# Reshaping a minibinder for a helix-turn-helix domain

The binder covers a largely nonpolar stretch of helix, together with a nearby helix end and loop, on a helix-turn-helix DNA binding domain protein from an unclassified Caudoviricetes virus. It is a 70-residue minibinder that meets this surface mainly through its second and third helices.

Target sequence: MRAHTQTRRELNAAQRQVRVGVLAASGLTVGAIARELEVPAETVLDDLEAMEMIPPRPSGRPTAACGTPSAYYRHRRNGDEACQPCKAAVSQHQTEMRQRRAQRAEGIAS

Starting binder: ESKILKKLKKKLKKVTKEYEKLVKKGDPKSEAKIRRLARIIRFLKWGIKSIRNFSGEAARELARAIRAIL

In silico complex, binder last:
């Protein structure tokens, strides 16, 4: 009986997690793993979280400073909870975009 | 299964010893290897915890993985 055996693109979760874990142990980034296995990056993050293998942030390499929209999106790509300054920066940016849109809709360049 | 579990435990013990040895040395050139060994340790611990629930295919995949990373 092979009815529960799917095509190769429907790996069971255990097989996928083994492959994700091997690549993560080898040092591949979440994006690289997702490309290699042809699965969404979010699935790779979920697997690594379930395996307690969330990659540590590289030490010594400068990244976008916290308190910017760039840093907010970096937190999300890494599977981290965004820090409060990053959350505030994105919220402020969104507010500015809404204000500029409203100004154009009024037909007045304020 | 039982045989793969023994391999996992043996590899975990070996990798943990190497990890601890490098950490004690404190050589800055070893930091990348220390991080790699830490990832391998986490993977092996997950494998030990999970192997009893694996199908034969997943267990064989894990056995191949153990050889590939070590």
């Amino acid at each position: 009986m092979r009815a529960h055996t799917q095509t190769r693109r429907e790996l069971n979760a255990a097989q996928r997690q083994v492959r994700v874990g091997v690549l993560a142990a080898s040092g591949l980034t979440v994006g690289a793993i997702a490309r290699e296995l042809e699965v969404p990056a979010e699935t790779v993050l979920d697997d690594l979280e379930a395996m307690e293998m969330i990659p540590p942030r590289p030490s010594g390499r400068p990244t976008a400073a916290c308190g910017t929209p760039s840093a907010y999106y970096r937190h999300r790509r890494n599977g981290d909870e965004a820090c409060q300054p990053c959350k505030a920066a994105v919220s402020q940016h969104q507010t500015e975009m809404r204000q500029r849109r409203a100004q154009r809709a009024e037909g007045i360049a304020s | 299964e039982s045989k793969i579990l023994k391999k996992l435990k043996k590899k975990l013990k070996k990798v943990t010893k190497e990890y601890e040895k490098l950490v004690k040395k404190g050589d800055p050139k070893s930091e990348a290897k220390i991080r790699r060994l830490a990832r391998i340790i986490r993977f092996l611990k997950w494998g030990i915890k999970s192997i009893r629930n694996f199908s034969g295919e997943a267990a064989r995949e894990l056995a191949r993985a153990i050889r590939a990373i070590l």

All structures and effects on binding described here come from computation, not experiment. Each mutant is built on and compared with the baseline, the best design so far. Substitutions are always in the binder.

## p.Trp46Asn and p.Ile69Leu

What does a small polar residue in helix 2 do alongside a near-terminal leucine? Computed binding goes down sharply. Trp46 rests on target Gln17, Val18 and Met51, a spread asparagine probably cannot cover, but the mutant has no reliable pose to inspect.

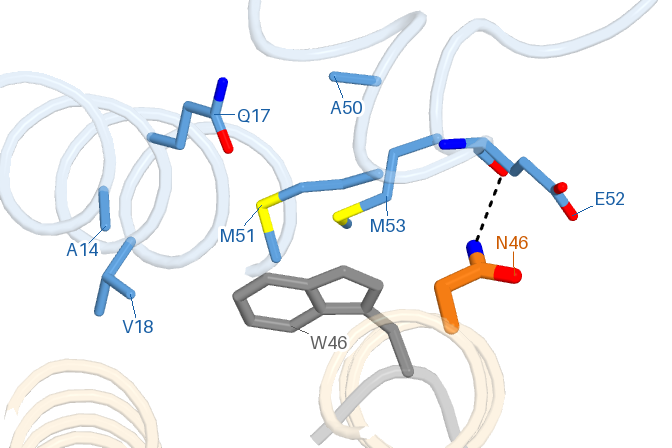
Binder p.Trp46Asn near target Gln17, Val18 and Met51, with the old side chain gray, the new one orange and the target blue. Only one of the repeated predictions is pictured each time, with dashes for its possible hydrogen bonds; some don't hold up in repeat predictions, and the text doesn't count them.

## p.Trp46Phe and p.Ala65Phe

How do two phenylalanines fare? This mutant is predicted to bind more weakly. Phe65 adds target Ala25 to its Val22 contact, but Phe46 keeps only target Met51, suggesting that the smaller ring lacks reach.

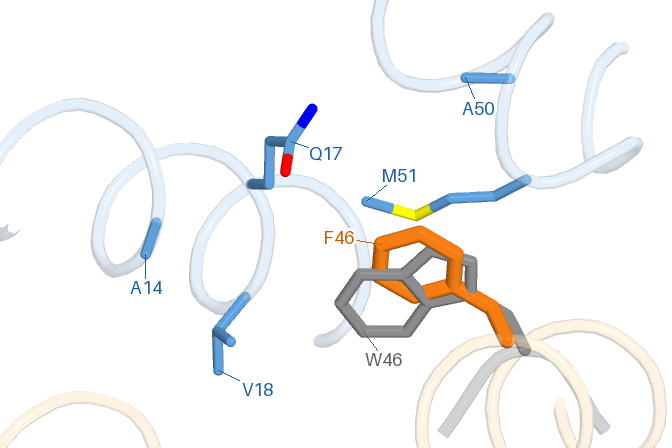
Binder p.Trp46Phe near target Gln17, Val18 and Met51.

## p.Arg64Asp and p.Ile69Leu

What if a charge reversal in helix 3 accompanies the leucine? Computed binding holds steady. Leu69 settles against target Val22 and Ala25, where isoleucine only grazes Val22, and position 64 stays off the interface. The baseline stands.

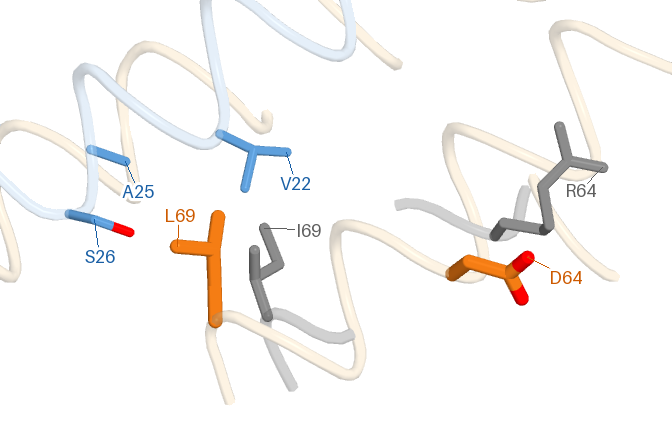
Binder p.Ile69Leu and p.Arg64Asp, with target Val22 and Ala25.

## p.Arg39Ala and p.Phe54Met

What follows from trimming an arginine and replacing a loop aromatic? Predicted binding is about the same. Ala39 gives up hydrogen bonds to the backbone of target Ala24 and Ala25, and Met54 merely brushes target Val18. Binder Ile40 now meets Ala25, perhaps compensating.

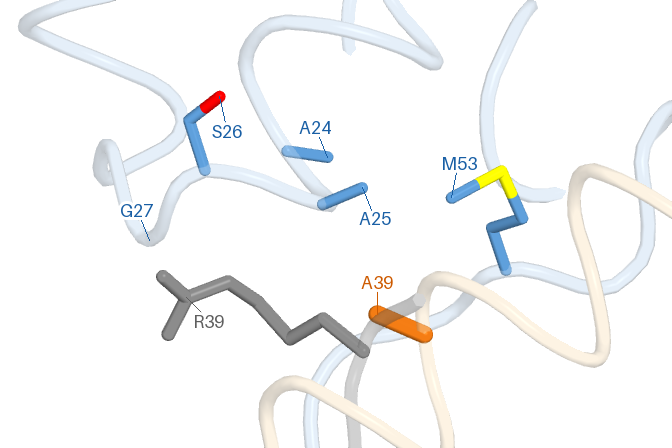
Binder p.Arg39Ala near target Ala24 and Ala25.

## p.Arg42Ile and p.Lys49Pro

How does helix 2 respond to isoleucine and proline? Computed binding goes down, and the pose becomes uncertain. Proline may distort the helix, or Arg42's contact with target Met53 may be missed.

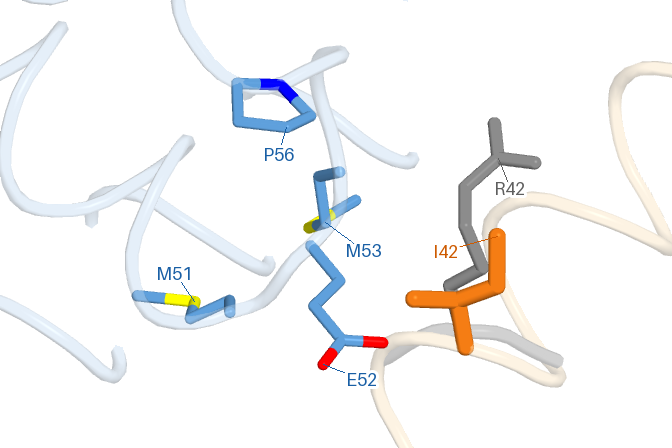
Binder p.Arg42Ile near target Glu52 and Met53.

## p.Arg39Met and p.Ile66Val

And methionine at 39, with valine in helix 3? The mutant is predicted to bind more tightly and becomes the baseline. Met39 trades arginine's hydrogen bonds for packing against target Ala24 and Met53, nonpolar partners that plausibly suit it. Val66 makes no lasting contact, though it could contribute indirectly.

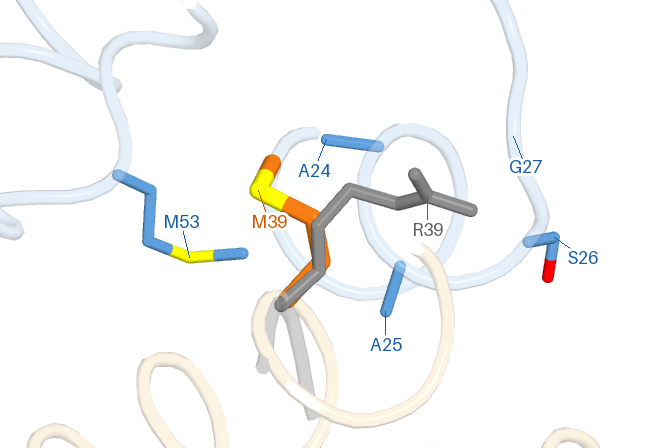
Binder p.Arg39Met near target Ala24 and Met53.

## p.Arg36Met and p.Glu57Gln

What does removing two charges do? Computed binding goes up, and both substitutions are kept. Gln57 lies against target Gln15, which glutamate only skims, while Met36 lightly touches target Ala25, Ser26 and Gly27. Either could be responsible.

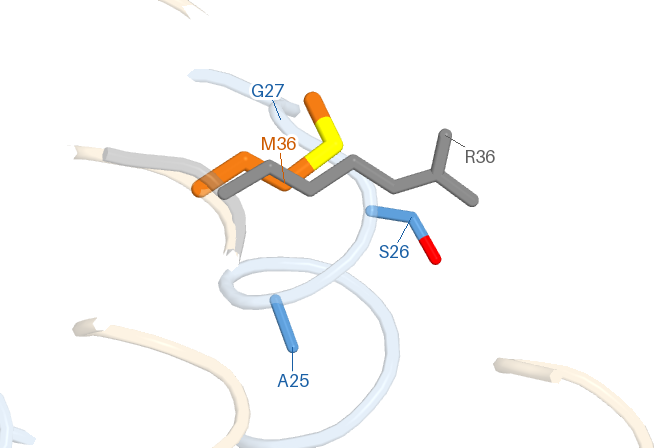
Binder p.Arg36Met near target Ala25, Ser26 and Gly27.

## p.Ile40Tyr and p.Trp46Tyr

What about two tyrosines in helix 2? Much weaker binding is predicted. Tyr40 hydrogen-bonds to target Ser26 and Tyr46 to target Gln17, but position 46 loses target Val18, and binder Phe43 loses target Met51. The new bonds apparently cannot repay the lost packing.

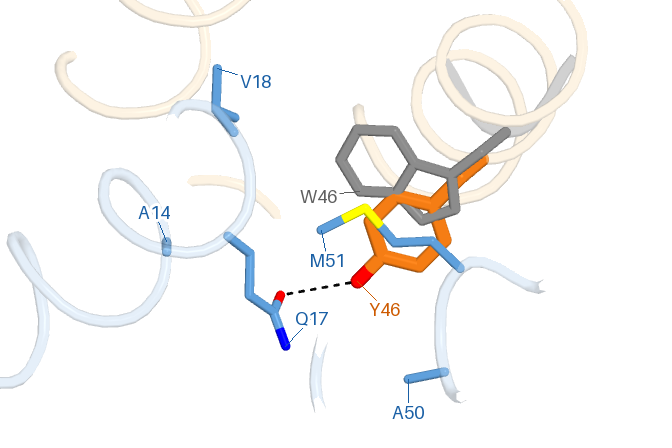
Binder p.Trp46Tyr near target Gln17, Val18 and Met51.

## p.Arg42Tyr and p.Glu61Asn

How does the binder take an aromatic at 42 and an amide at 61? Computed binding goes down steeply. Tyr42 still meets target Met53, but Asn61 forfeits the salt bridge to target Arg19, and binder Ala65 leaves target Val22. Helix 3 may sit less snugly.

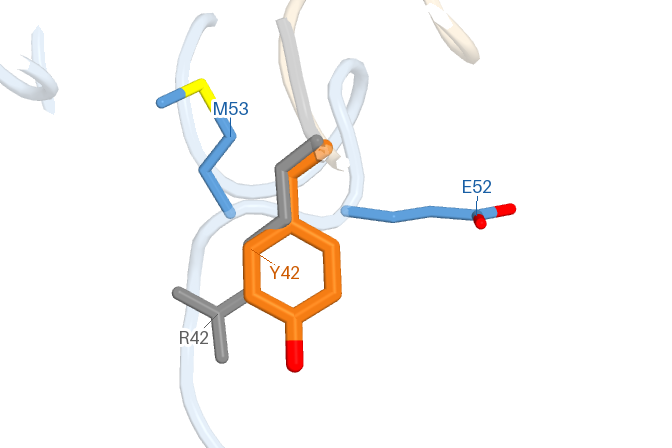
Binder p.Arg42Tyr near target Glu52 and Met53, with the old binder overlaid on the new pose.

## p.Met39Ser and p.Trp46Phe

What happens when both side chains shrink? The mutant is predicted to bind far more weakly. Ser39 only grazes methionine's former partners, and Phe46 touches target Gln17 and Met51 but misses Val18. Since a mutant carrying alanine at 39 holds steady, position 46 is the likelier cause.

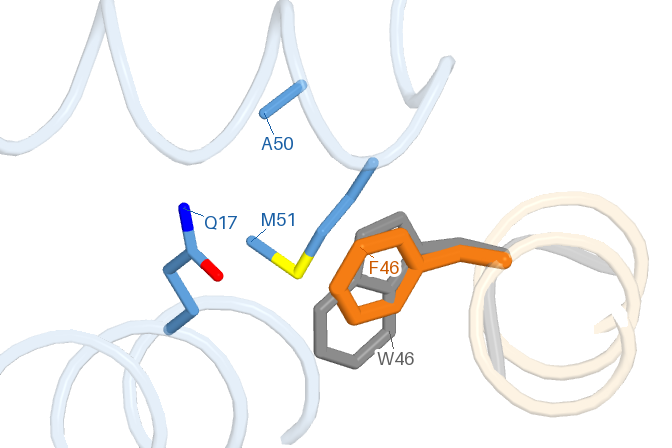
Binder p.Trp46Phe near target Gln17 and Met51, with the old binder overlaid on the new pose.

## p.Ser30Asp, p.Phe43Tyr and p.Leu70Pro

What comes of adding a hydroxyl at 43 while changing two outlying residues? Computed binding goes up, making this the baseline. Tyr43 retains phenylalanine's packing on target Val18, Gly21, Val22, Met51 and Met53, and adds a hydrogen bond to the Val18 backbone. That bond is a plausible cause, although Asp30 and Pro70, both off the interface, are not tested separately.

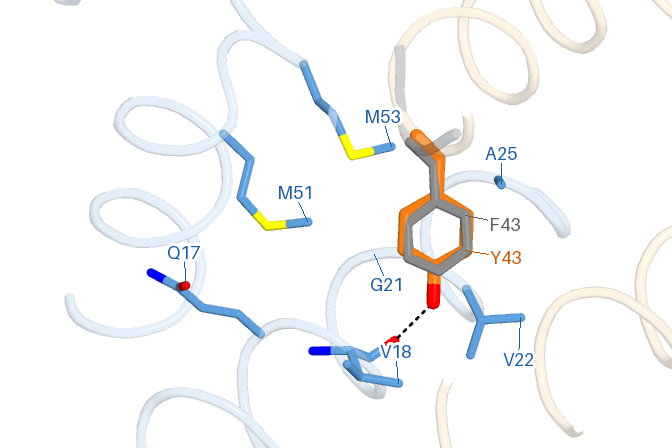
Binder p.Phe43Tyr among target Val18, Gly21, Val22, Met51 and Met53.

## p.Tyr43Ser and p.Trp46Gln

How do polar replacements for both helix 2 aromatics behave? Computed binding goes down drastically, and no dependable pose emerges. Serine and glutamine presumably leave target Val18 and Met51 without their nonpolar cover.

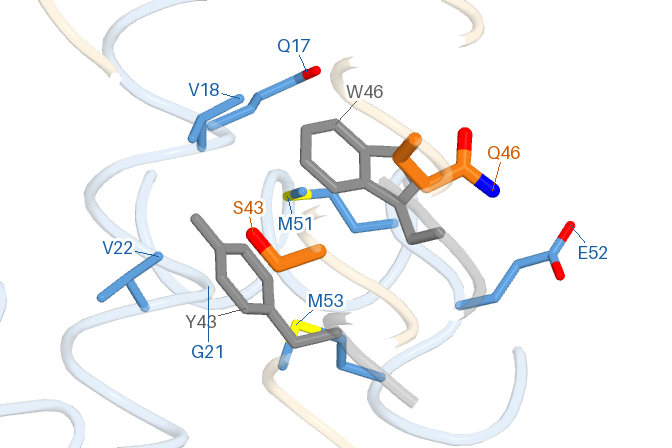
Binder p.Tyr43Ser and p.Trp46Gln near target Val18, Met51 and Met53.

## p.Tyr43Leu and p.Glu61Asp

What about leucine at 43 and a shorter acid at 61? Weaker binding is predicted. Leu43 keeps target Gly21, Val22 and Met53 but loses Val18, Met51 and the backbone hydrogen bond. Asp61 exchanges the salt bridge with target Arg19 for a hydrogen bond to Gln15. Either loss could matter.

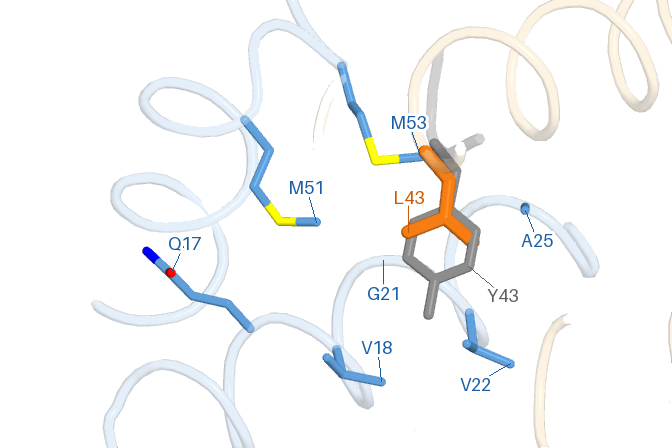
Binder p.Tyr43Leu near target Val18, Gly21, Val22 and Met51.

## p.Trp46Tyr and p.Phe54Val

How does tyrosine at 46 combine with valine in the loop? Computed binding goes down markedly, leaving no trustworthy pose. Trp46 and Phe54 both lean on target Val18, so shrinking them together may uncover it.

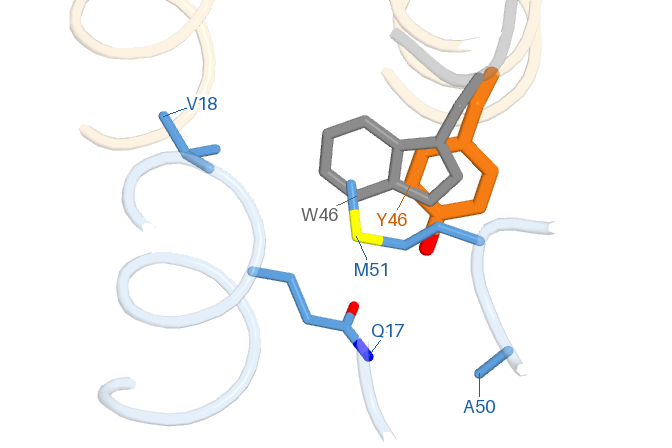
Binder p.Trp46Tyr near target Gln17, Val18 and Met51, with the mutant overlaid on the earlier pose.

## p.Leu8Ala and p.Lys49Arg

What do alanine in helix 1 and arginine in helix 2 bring? Computed binding barely moves, so neither is kept. Lys49 hardly reaches target Glu52, whereas Arg49 forms a salt bridge with it and hydrogen-bonds to the Met51 backbone. Ala8 is off the interface, but binder Glu61 and Ile69 lose some packing, possibly cancelling the gain.

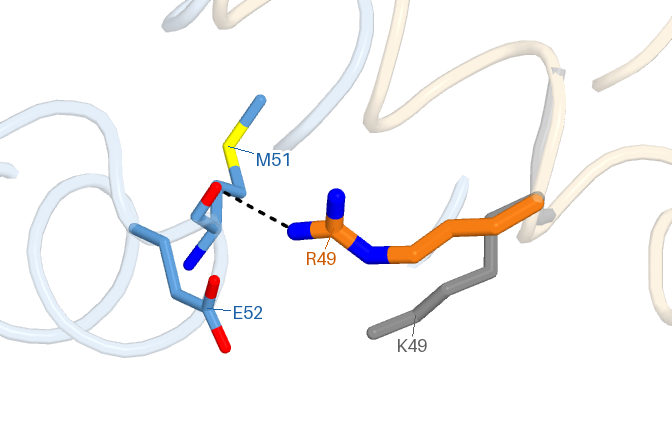
Binder p.Lys49Arg near target Met51 and Glu52.

## p.Ala58Val and p.Leu62Lys

What do added bulk and a new charge do to helix 3? The mutant is predicted to bind much more weakly, with no reliable pose. Lysine replaces a leucine resting on target Val18, probably a poor place for charge, and Val58 may crowd target Ala14 and Gln15.

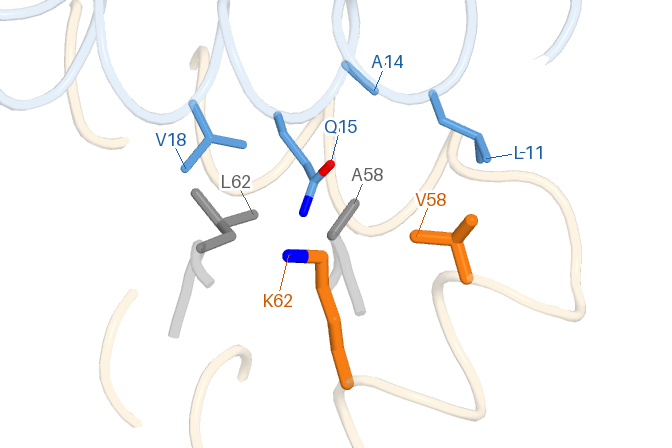
Binder p.Leu62Lys and p.Ala58Val near target Ala14, Gln15 and Val18, with the mutant overlaid on the earlier pose.

## p.Lys49Arg and p.Ile69Leu

What happens when these two familiar substitutions meet? Computed binding goes up, and both join the baseline. Arg49 again engages target Met51 and Glu52, while Leu69 extends from target Val22 to Ala25. Each appears earlier in a mutant with unchanged predicted binding, so the gain may need both, or their earlier companions may have masked it.

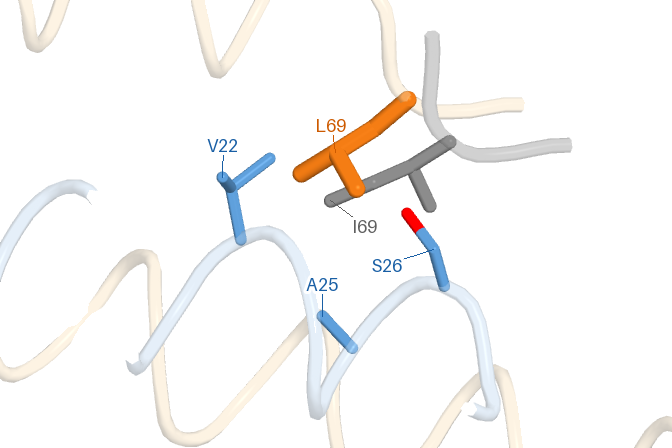
Binder p.Ile69Leu near target Val22 and Ala25.

## p.Lys7Arg, p.Asp27Ser and p.Glu61Asp

How does aspartate at 61 fare beside two distant substitutions? Predicted binding is essentially unchanged, and the baseline stays. Asp61 again swaps target Arg19 for Gln15, binder Leu69 loses target Ala25, and Arg7 and Ser27 make no steady contact. The salt bridge therefore seems dispensable here, pointing to Leu43 as the likelier liability in the earlier Asp61 mutant.

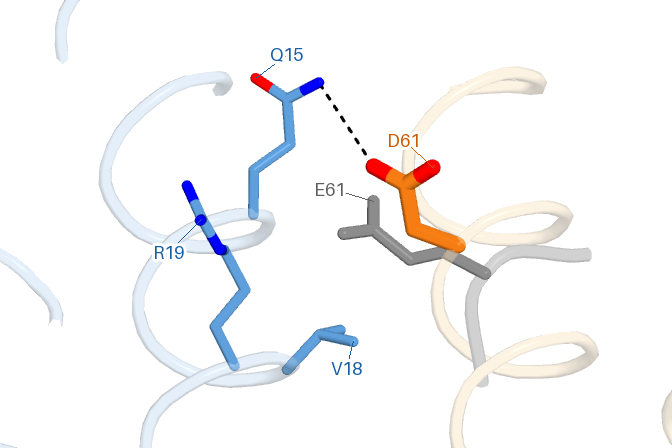
Binder p.Glu61Asp near target Gln15, Val18 and Arg19.

## What this target wants from a binder

The best design carries p.Ser30Asp, p.Arg36Met, p.Arg39Met, p.Phe43Tyr, p.Lys49Arg, p.Glu57Gln, p.Ile66Val, p.Ile69Leu and p.Leu70Pro. It is predicted to bind far more tightly than the starting binder, with a confidently modelled interface.

Final binder: ESKILKKLKKKLKKVTKEYEKLVKKGDPKDEAKIRMLAMIIRYLKWGIRSIRNFSGQAARELARAVRALP

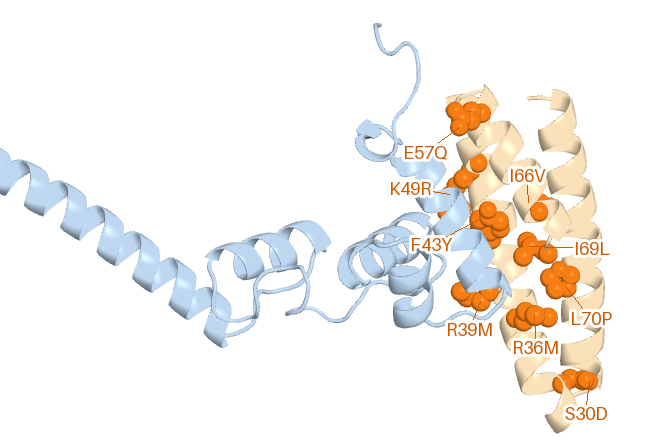
The final complex, with the target pale blue, the binder pale orange and side chains that differ from the start as orange spheres.

The predictions favor large aromatics at the center: binder Tyr43, which packs broadly and hydrogen-bonds to the target backbone, and Trp46, which spans target Gln17, Val18 and Met51. Around them, they favor nonpolar side chains, with Leu62 and the more replaceable Phe54 on target Val18, Ala65 and Leu69 on target Val22, and Met39 on target Ala24 and Met53.

At the edges, the favored binder has Arg42 against target Met53, Arg49 paired with target Glu52, and an acid at 61, where aspartate can apparently stand in for glutamate.

Above all, the predictions argue against replacing Trp46, since every mutant that does so fares worse, although each carries a second substitution. They also discourage small or nonaromatic residues at 43, lysine at 62 and proline within helix 2, with the same caveat. Extra hydrogen bonds appear most useful when the packing over target Val18 and Met51 stays intact.